# Side chains at the interface of a nanobody and a DUF3617 protein

The target was a DUF3617 domain-containing protein from Sulfitobacter. Its binding site lay across a set of beta strands, where hydrophobic side chains were bordered by acidic residues and an arginine.

Target sequence: MRALWVLILLPSFALAGPYDGRYRPDVDVSADWDCTTIGQDGGAIAIANGAFFGVESRCALQNETAVRDMDATLFDLVCSGEGEAWQRRVMVMKTQSGIAMIENGGTVMRLRRCE

The binder was a 123-residue nanobody that met this site with its three variable loops, CDR1, CDR2 and CDR3.

Starting sequence: EVQLVESGGGLVQAGGSLRLSCAASGFTKSNSTMGWYRQAPGKQRVVVASIYGKIITYYSNSVKGRFTISRDNAKNTVYLQMNSLKPEDTAVYYCAKSNGFFFELNEENVDYWGQGTQVTVSS

Co-folded model of the target and the binder:
Amino acid sequence: MRALWVLILLPSFALAGPYDGRYRPDVDVSADWDCTTIGQDGGAIAIANGAFFGVESRCALQNETAVRDMDATLFDLVCSGEGEAWQRRVMVMKTQSGIAMIENGGTVMRLRRCE
Amino acid sequence: EVQLVESGGGLVQAGGSLRLSCAASGFTKSNSTMGWYRQAPGKQRVVVASIYGKIITYYSNSVKGRFTISRDNAKNTVYLQMNSLKPEDTAVYYCAKSNGFFFELNEENVDYWGQGTQVTVSS
């Protein structure tokens, strides 16, 4: 009897990342966001499947570097939306209510986790 | 190519009002952060106001309560309504656009600049 070599094809699933979730801007005027309609103004911002979904835009999260001894990770964001493409390097940091995103030049965007 | 064209600048007396417009072209929709910077003579260019989406706005402390930023996506135009103008508001006003998701602009994340429009507030 010949030995049958079974080729095990492991599925390539994107694992849930530490920042996965649905978010809204952490400002009072966003209280009416529906937290359901991902990628639309008044809907939700999301991180899922290795991607950041902004308003009518999305970015692949690439080239991650964990920040030692902090709940933070540096990413390249490779983005497209509304006929444009761009890239940014940002730090994503966990906060008590969601995440903070920090870019070069010191701009901080705070996102509150949808509930 | 993305182009930003400001209009609505001019000479106005203190206490008056002006409405600046920034017409954007070269892309089909406005999903990014747009806003206004100003540069007074001999000063650095500084942020005045920004808008992300339709309702998420930022204002510098010097204009909060007097200036209102708004956006008309059908016209691909951003407006700055400037009320209760003061001589210290005299500057060249620049429209700015960032291809990003940050609510505030900073000069390092601006991807496109307009050519500027002069606002002069006389006492």

Numbering runs sequentially along each chain and follows no antibody scheme. All structures and effects on binding were computed with a model, and none was measured. Each step below edited the baseline, meaning the best design up to that point, and was compared with it.

## The CDR2 and CDR1 flanks

Step 1 changed Tyr52 to Ile in CDR2. The tyrosine had rested against target Val55 and hydrogen-bonded to its backbone. The modelled interaction got weaker, and the edit was dropped. The variant could not be placed reliably, but isoleucine lacks both the ring and the hydroxyl, so it probably could not replace those contacts.

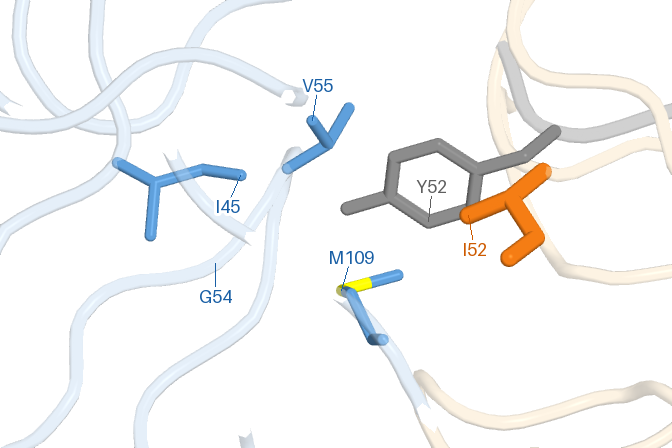
Tyr52 to Ile, with the old side chain in gray, the new one in orange, and target Ile45, Gly54, Val55 and Met109 in blue. The close-ups each come from a single predicted structure, whose polar contacts are dashed; the discussion ignores those that don't recur across predictions.

Step 2 combined Lys29 to Tyr in CDR1 with Lys54 to Gln in CDR2. Lys29 had leaned on target Glu82, and Lys54 had made a backbone hydrogen bond to target Asp41. The modelled interaction stayed about the same, so the baseline stood. Tyr29 only grazed target Glu82, while Gln54 kept the backbone bond, suggesting that neither lysine side chain was essential.

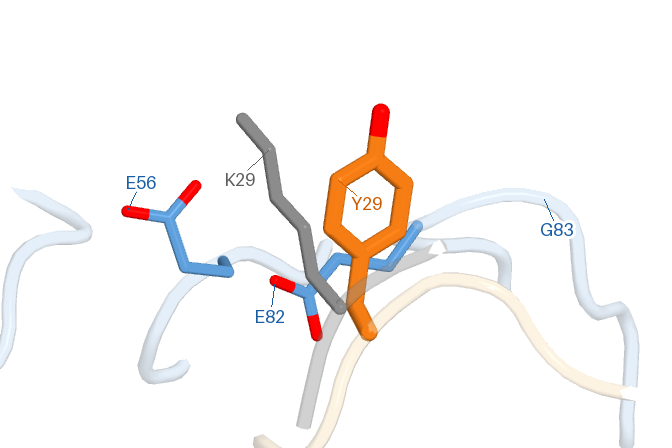
Lys29 to Tyr, beside target Glu56, Glu82 and Gly83.

## CDR3 and the polar rim

In step 3 the edit was Gly100 to Ile, at a CDR3 position that had just brushed target Trp86. This weakened the modelled interaction and was set aside. No dependable structure emerged. A glycine with few contacts can still matter, and this one may have allowed a turn or a close approach that a branched side chain hindered.

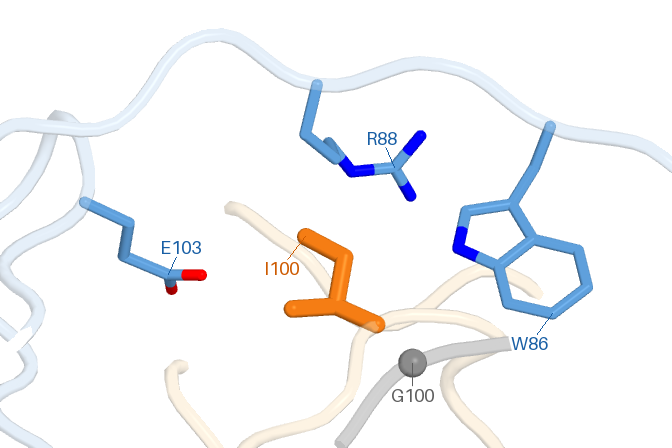
Gly100 to Ile, near target Trp86, Arg88 and Glu103.

Step 4 changed Phe102 to Ile. This CDR3 ring had nestled among target Val90, Met101, Ile102, Glu103, Thr107, Val108 and Met109. The modelled interaction became weaker, so phenylalanine stayed. The new contacts were uncertain, but isoleucine, although hydrophobic, was probably too small to cover the same surface.

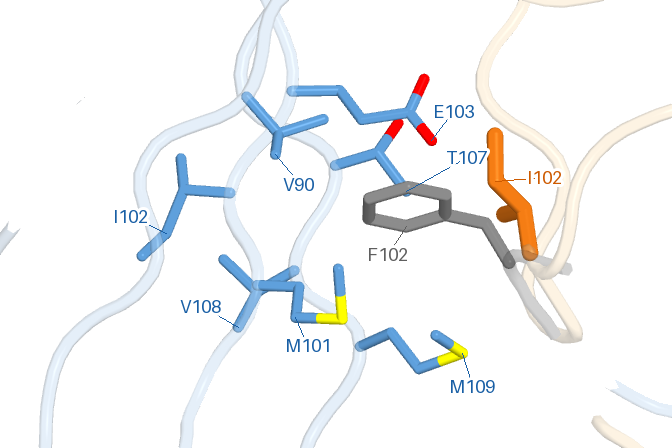
Phe102 to Ile, among target residues including Val90, Met101, Thr107 and Met109.

Further along CDR3, step 5 changed Glu108 to His, replacing a hydrogen-bond partner of target Asn104. The modelled interaction was essentially unchanged, and the edit was not kept. His108 lay against target Gly105, and binder Phe103 gained contact with target Leu111, which may have offset the missing bond.

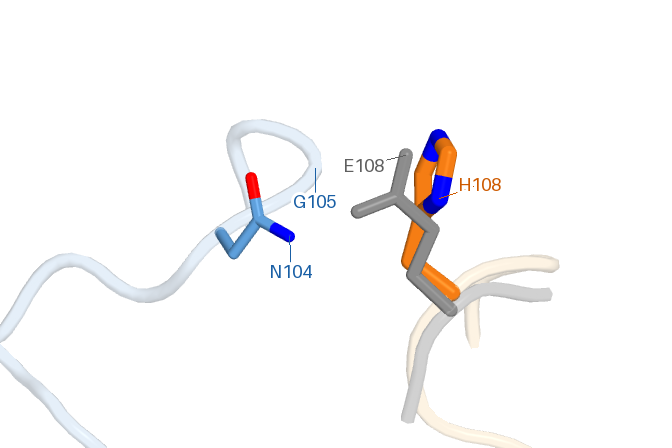
Glu108 to His, next to target Asn104 and Gly105.

Step 6 returned to CDR1 with Lys29 to Ser, where the lysine had touched target Glu82. The modelled interaction held level, leaving the baseline in place. Ser29 hydrogen-bonded to that glutamate, while binder Asn109 lost its packing against target Glu103. Together with the tyrosine variant, this suggested a tolerant position.

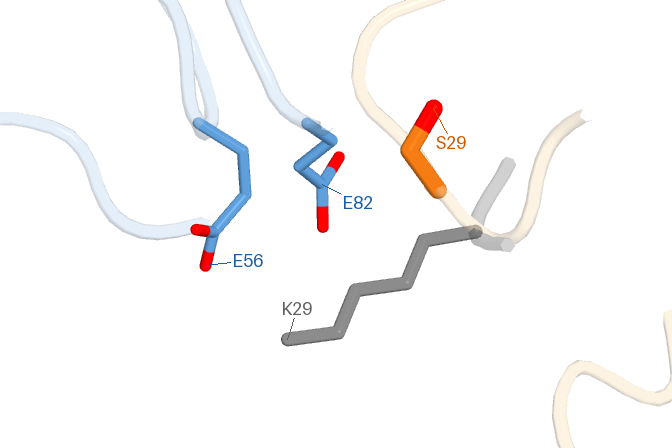
Lys29 to Ser, with target Glu56 and Glu82.

Step 7 changed Asn99 to Ile in CDR3. The asparagine had hydrogen-bonded to target Glu84 and met target Trp86 through packing and a backbone hydrogen bond. There was no clear change in the modelled interaction, and Asn99 remained. Ile99 packed against both residues and made a backbone bond to target Arg88, whose bond to binder Ser98 was lost. Added packing seemed roughly to balance the lost polar contacts.

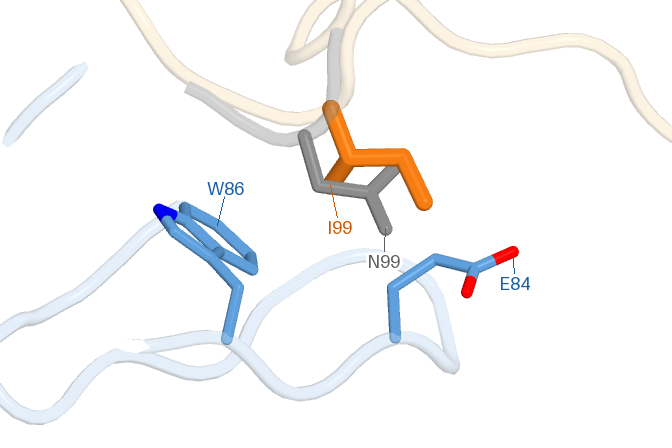
Asn99 to Ile, alongside target Glu84 and Trp86.

## CDR2 and the neighbouring CDR3 contacts

Step 8 changed Ile56 to Tyr, at a CDR2 position that had sat against target Pro25 and Trp33. The modelled interaction was about as strong as before, and the edit was left behind. Tyr56 touched target Val27, Val29 and Trp33 and hydrogen-bonded to the tryptophan. However, binder Tyr52 and Lys54 lost their bonds to target Val55 and Asp41, so the larger ring may have gained at its neighbours' expense.

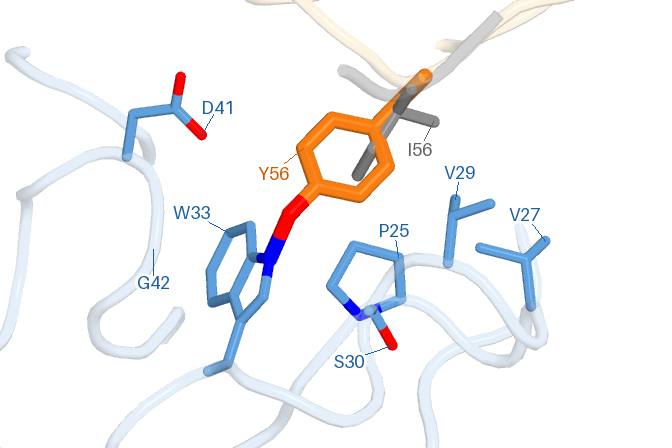
Ile56 to Tyr, with target residues including Pro25, Val27, Val29 and Trp33.

Step 9 shortened the same side chain beside target Pro25 and Trp33, changing Ile56 to Val. The modelled interaction again stayed level, and isoleucine was retained. Valine reached both target residues, so the extra carbon of isoleucine apparently mattered little.

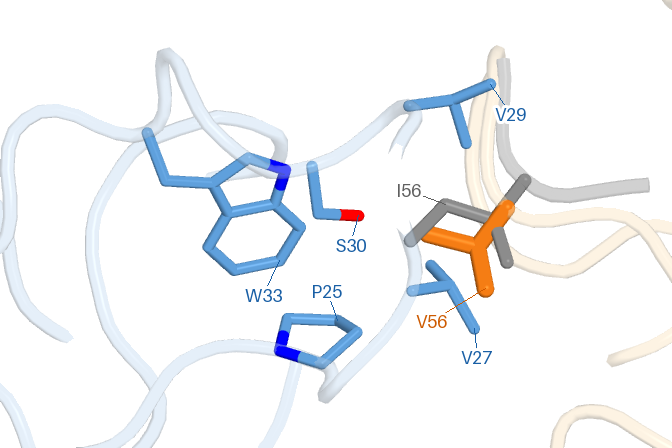
Ile56 to Val, near target Pro25, Val27, Val29, Ser30 and Trp33.

Step 10 paired Tyr52 to Ile with Gly100 to Tyr. Tyr52 had packed and hydrogen-bonded at target Val55, and Gly100 had lightly touched target Trp86. The modelled interaction got much weaker, and both edits were discarded. No trustworthy placement was found. Because the loss exceeded that from Tyr52 to Ile alone, the bulky ring at position 100 probably added a penalty of its own.

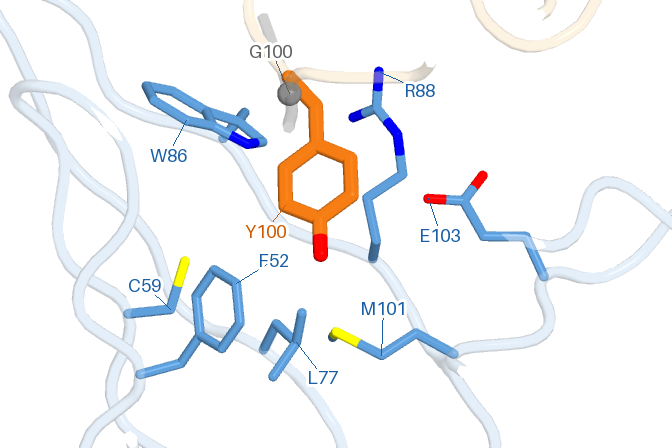
Gly100 to Tyr, with target residues including Phe52, Trp86, Arg88 and Met101.

Step 11 joined Gly53 to Tyr in CDR2 with Asn106 to His in CDR3. The glycine had skimmed target Asp41, and the asparagine had hydrogen-bonded to target Thr107. The result was a weaker modelled interaction, and the baseline stood. The variant's position was uncertain. Crowding at 53 and a disturbed bond at 106 were both plausible, but could not be separated.

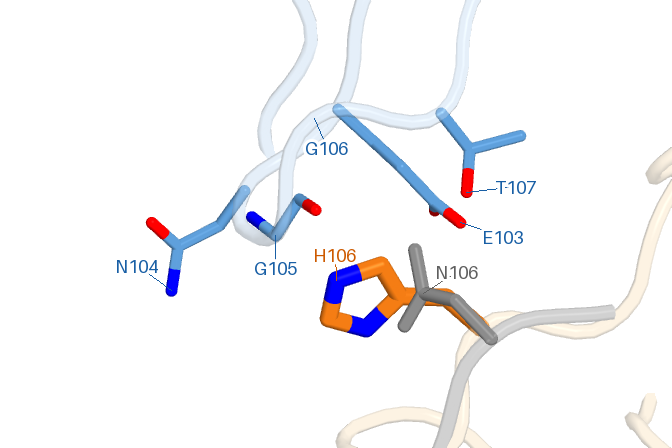
Asn106 to His, with the variant laid onto the earlier design's pose beside target Glu103 through Thr107.

Step 12 combined Ile55 to Arg in CDR2 with Asn99 to Phe in CDR3. Ile55 had scarcely reached target Val29 and Trp33, while Asn99 had bonded to target Glu84 and Trp86. The modelled interaction got much stronger, and this variant became the baseline.

Arg55 formed a salt bridge with target Asp32 and a hydrogen bond to the backbone of target Val29. Phe99 lay against target Glu84 and Trp86, keeping the backbone bond to the latter. CDR1 contacts also shifted, and binder Ile56 lost its packing on target Trp33. Both charge pairing and aromatic packing could have helped, though neither edit was tested alone.

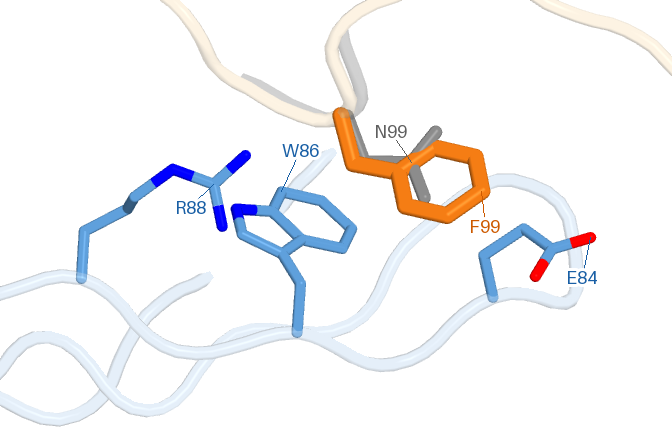
Asn99 to Phe, beside target Glu84, Trp86 and Arg88.

Step 13 changed Lys54 to Ser, where the lysine had offered target Asp41 only a backbone hydrogen bond. The modelled interaction strengthened, and the edit was carried forward. Ser54 kept that bond and also engaged the aspartate through its side chain, although binder Asn31 and Ser98 lost hydrogen bonds elsewhere. A hydroxyl held close to the backbone probably suited this carboxylate better than the longer lysine or glutamine.

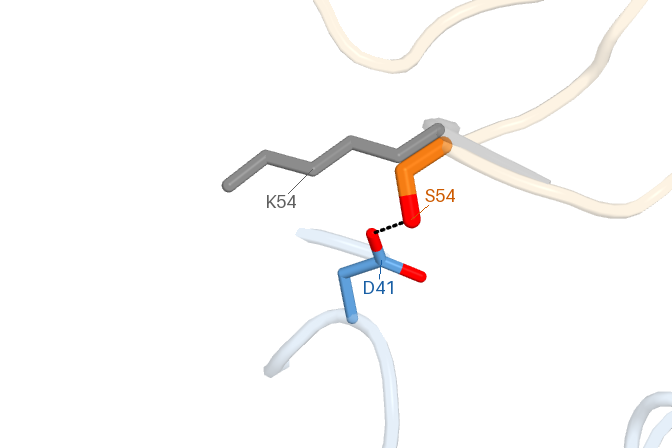
Lys54 to Ser, next to target Asp41.

## CDR3 across the target's strands

Step 14 paired Ser32 to Asn in CDR1 with Asn106 to Trp. Ser32 had made slight contact with target Glu82. In this baseline, Asn106 had packed against target Glu103 and Thr107 and hydrogen-bonded to target Glu103 and the backbone of target Asn104. The modelled interaction became much weaker, and neither edit was kept.

Asn32 just reached target Trp86, Trp106 found no lasting partner, and binder Phe101 and Phe102 lost some hydrophobic contacts. The large indole may have unsettled CDR3, although the CDR1 edit could have contributed.

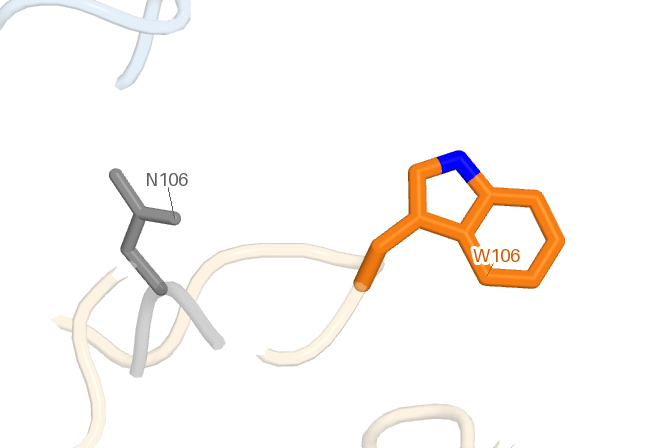
Asn106 to Trp, with the old binder laid onto the new pose and no target residue close enough to be drawn.

Step 15 made two CDR3 edits, Phe99 to Ser and Glu104 to Thr. The ring had covered target Glu84 and Trp86, and the glutamate had rested on target Thr107. A much weaker modelled interaction ruled out the pair. Ser99 hydrogen-bonded to target Glu84 and still touched the tryptophan, but Thr104 hardly reached target Thr107, and binder Asn106 lost its hold on target Glu103 and Thr107. This was consistent with a useful ring at 99, without isolating its effect.

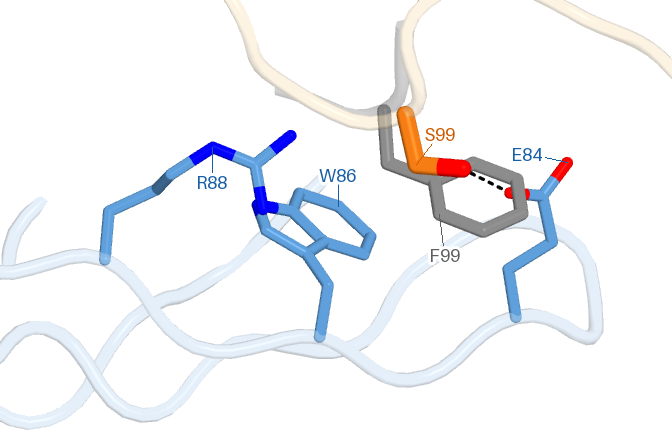
Phe99 to Ser, with target Glu84, Trp86 and Arg88.

Step 16 changed Phe103 to Trp, where the CDR3 ring had lain against target Pro25, Met109 and Leu111. The modelled interaction got stronger, making this the new baseline. Trp103 touched the same residues, while binder Asn106 lost its packing on target Thr107. The contacts alone did not explain the gain, but the broader indole may have covered this hydrophobic patch more fully.

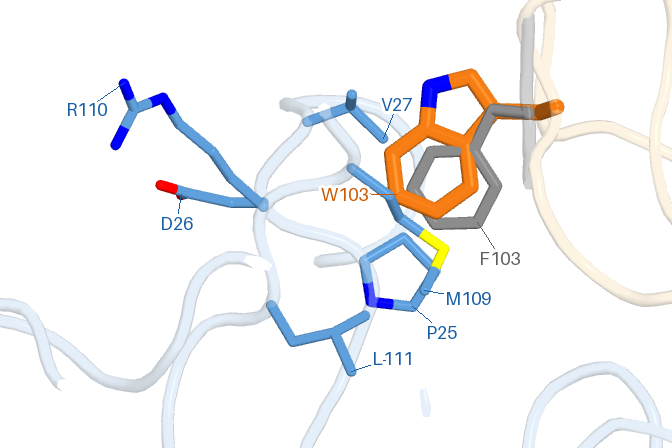
Phe103 to Trp, among target residues including Pro25, Met109 and Leu111.

In step 17 the edit was Gly100 to Lys, again replacing the glycine that had grazed target Trp86. This made the modelled interaction much weaker, and glycine stayed. Lys100 pressed against target Arg88, bringing positive charges together, and binder Phe102 lost contact with target Val90 and Ile102. Repulsion probably contributed, but since uncharged replacements had also fared poorly, limited room or loop geometry was the likelier common cause.

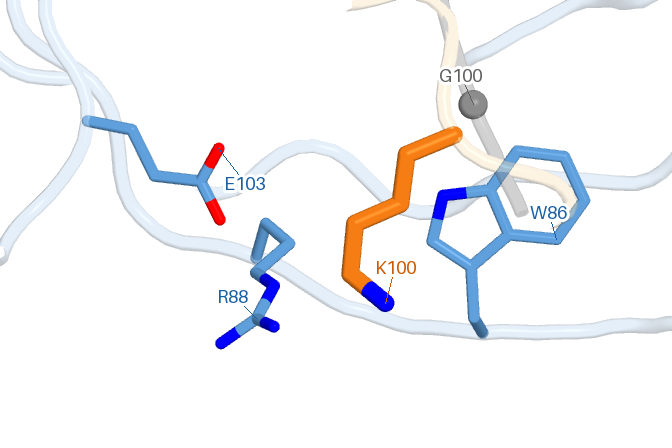
Gly100 to Lys, near target Trp86, Arg88 and Glu103.

Step 18 combined Phe102 to Met with Asn106 to Thr. Phe102 had occupied the patch around target Val90, Met101 and Met109, while Asn106 had bonded to target Glu103 and Asn104. The modelled interaction weakened sharply, and the pair was dropped. Met102 kept part of the patch but missed target Val90, Ile102 and Val108. Thr106 only brushed target Gly105 and Thr107, and other CDR3 contacts fell away. Reduced packing, lost hydrogen bonds or both could have been responsible.

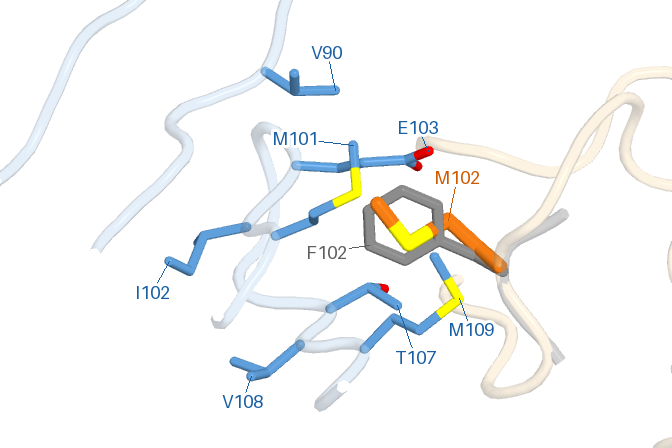
Phe102 to Met, with target residues including Val90, Met101, Glu103 and Met109.

Step 19 paired Thr28 to Ala in CDR1 with Asp111 to Leu in CDR3. Thr28 had made no persistent target contact, whereas Asp111 had formed a salt bridge with target Arg88. The modelled interaction remained about the same, so the baseline was retained. Neither new residue engaged the target steadily, and binder Asn31 gained a hydrogen bond to target Glu82. The salt bridge apparently contributed little, or its loss was compensated.

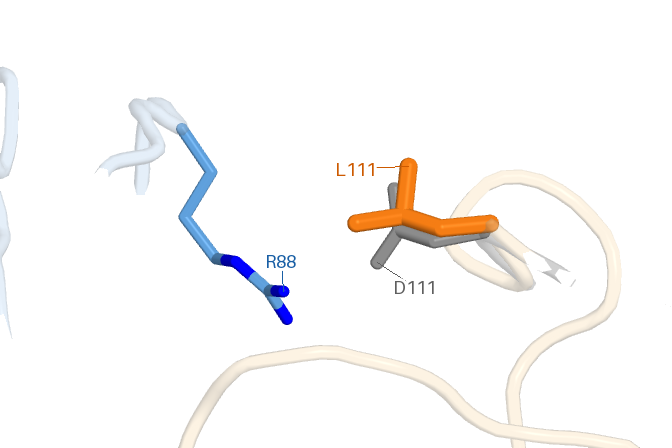
Asp111 to Leu, beside target Arg88.

## The interface as a whole

The best design was the one from step 16, carrying Lys54 to Ser, Ile55 to Arg, Asn99 to Phe and Phe103 to Trp. Its modelled interaction was much stronger than that of the starting design, and its interface was predicted with confidence.

Final sequence: EVQLVESGGGLVQAGGSLRLSCAASGFTKSNSTMGWYRQAPGKQRVVVASIYGSRITYYSNSVKGRFTISRDNAKNTVYLQMNSLKPEDTAVYYCAKSFGFFWELNEENVDYWGQGTQVTVSS

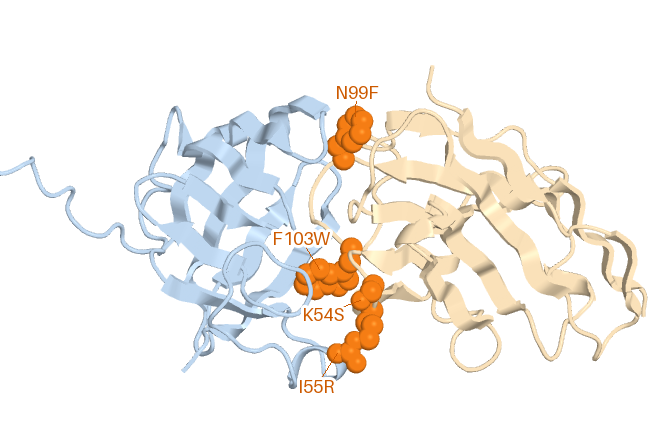
The whole final complex, with the target in pale blue, the binder in pale orange and the side chains that differ from the start as orange spheres.

The predictions favored an aromatic CDR3 spread across the target's strands. Binder Phe102 covered the patch around target Val90 and Met101, and tryptophan outperformed phenylalanine at binder position 103, against target Pro25, Met109 and Leu111. Binder Phe101, which was never varied, packed against target Phe52, Leu77, Met101 and Met109. The leading designs also placed Phe99 against target Trp86 and Arg55 opposite target Asp32, although these two edits shared the credit.

Around that core, the predictions favored well-placed hydrogen bonds: binder Tyr52 to the backbone of target Val55, Ser54 to target Asp41, and probably Asn106 to target Glu103 and Asn104, though position 106 was only edited alongside others. Binder positions 28, 29, 56, 108 and 111 tolerated the replacements tried, with no clear gain. The predictions argued against adding a large side chain at Gly100, whether charged or not, and against exchanging the rings of Tyr52 or Phe102 for aliphatic side chains.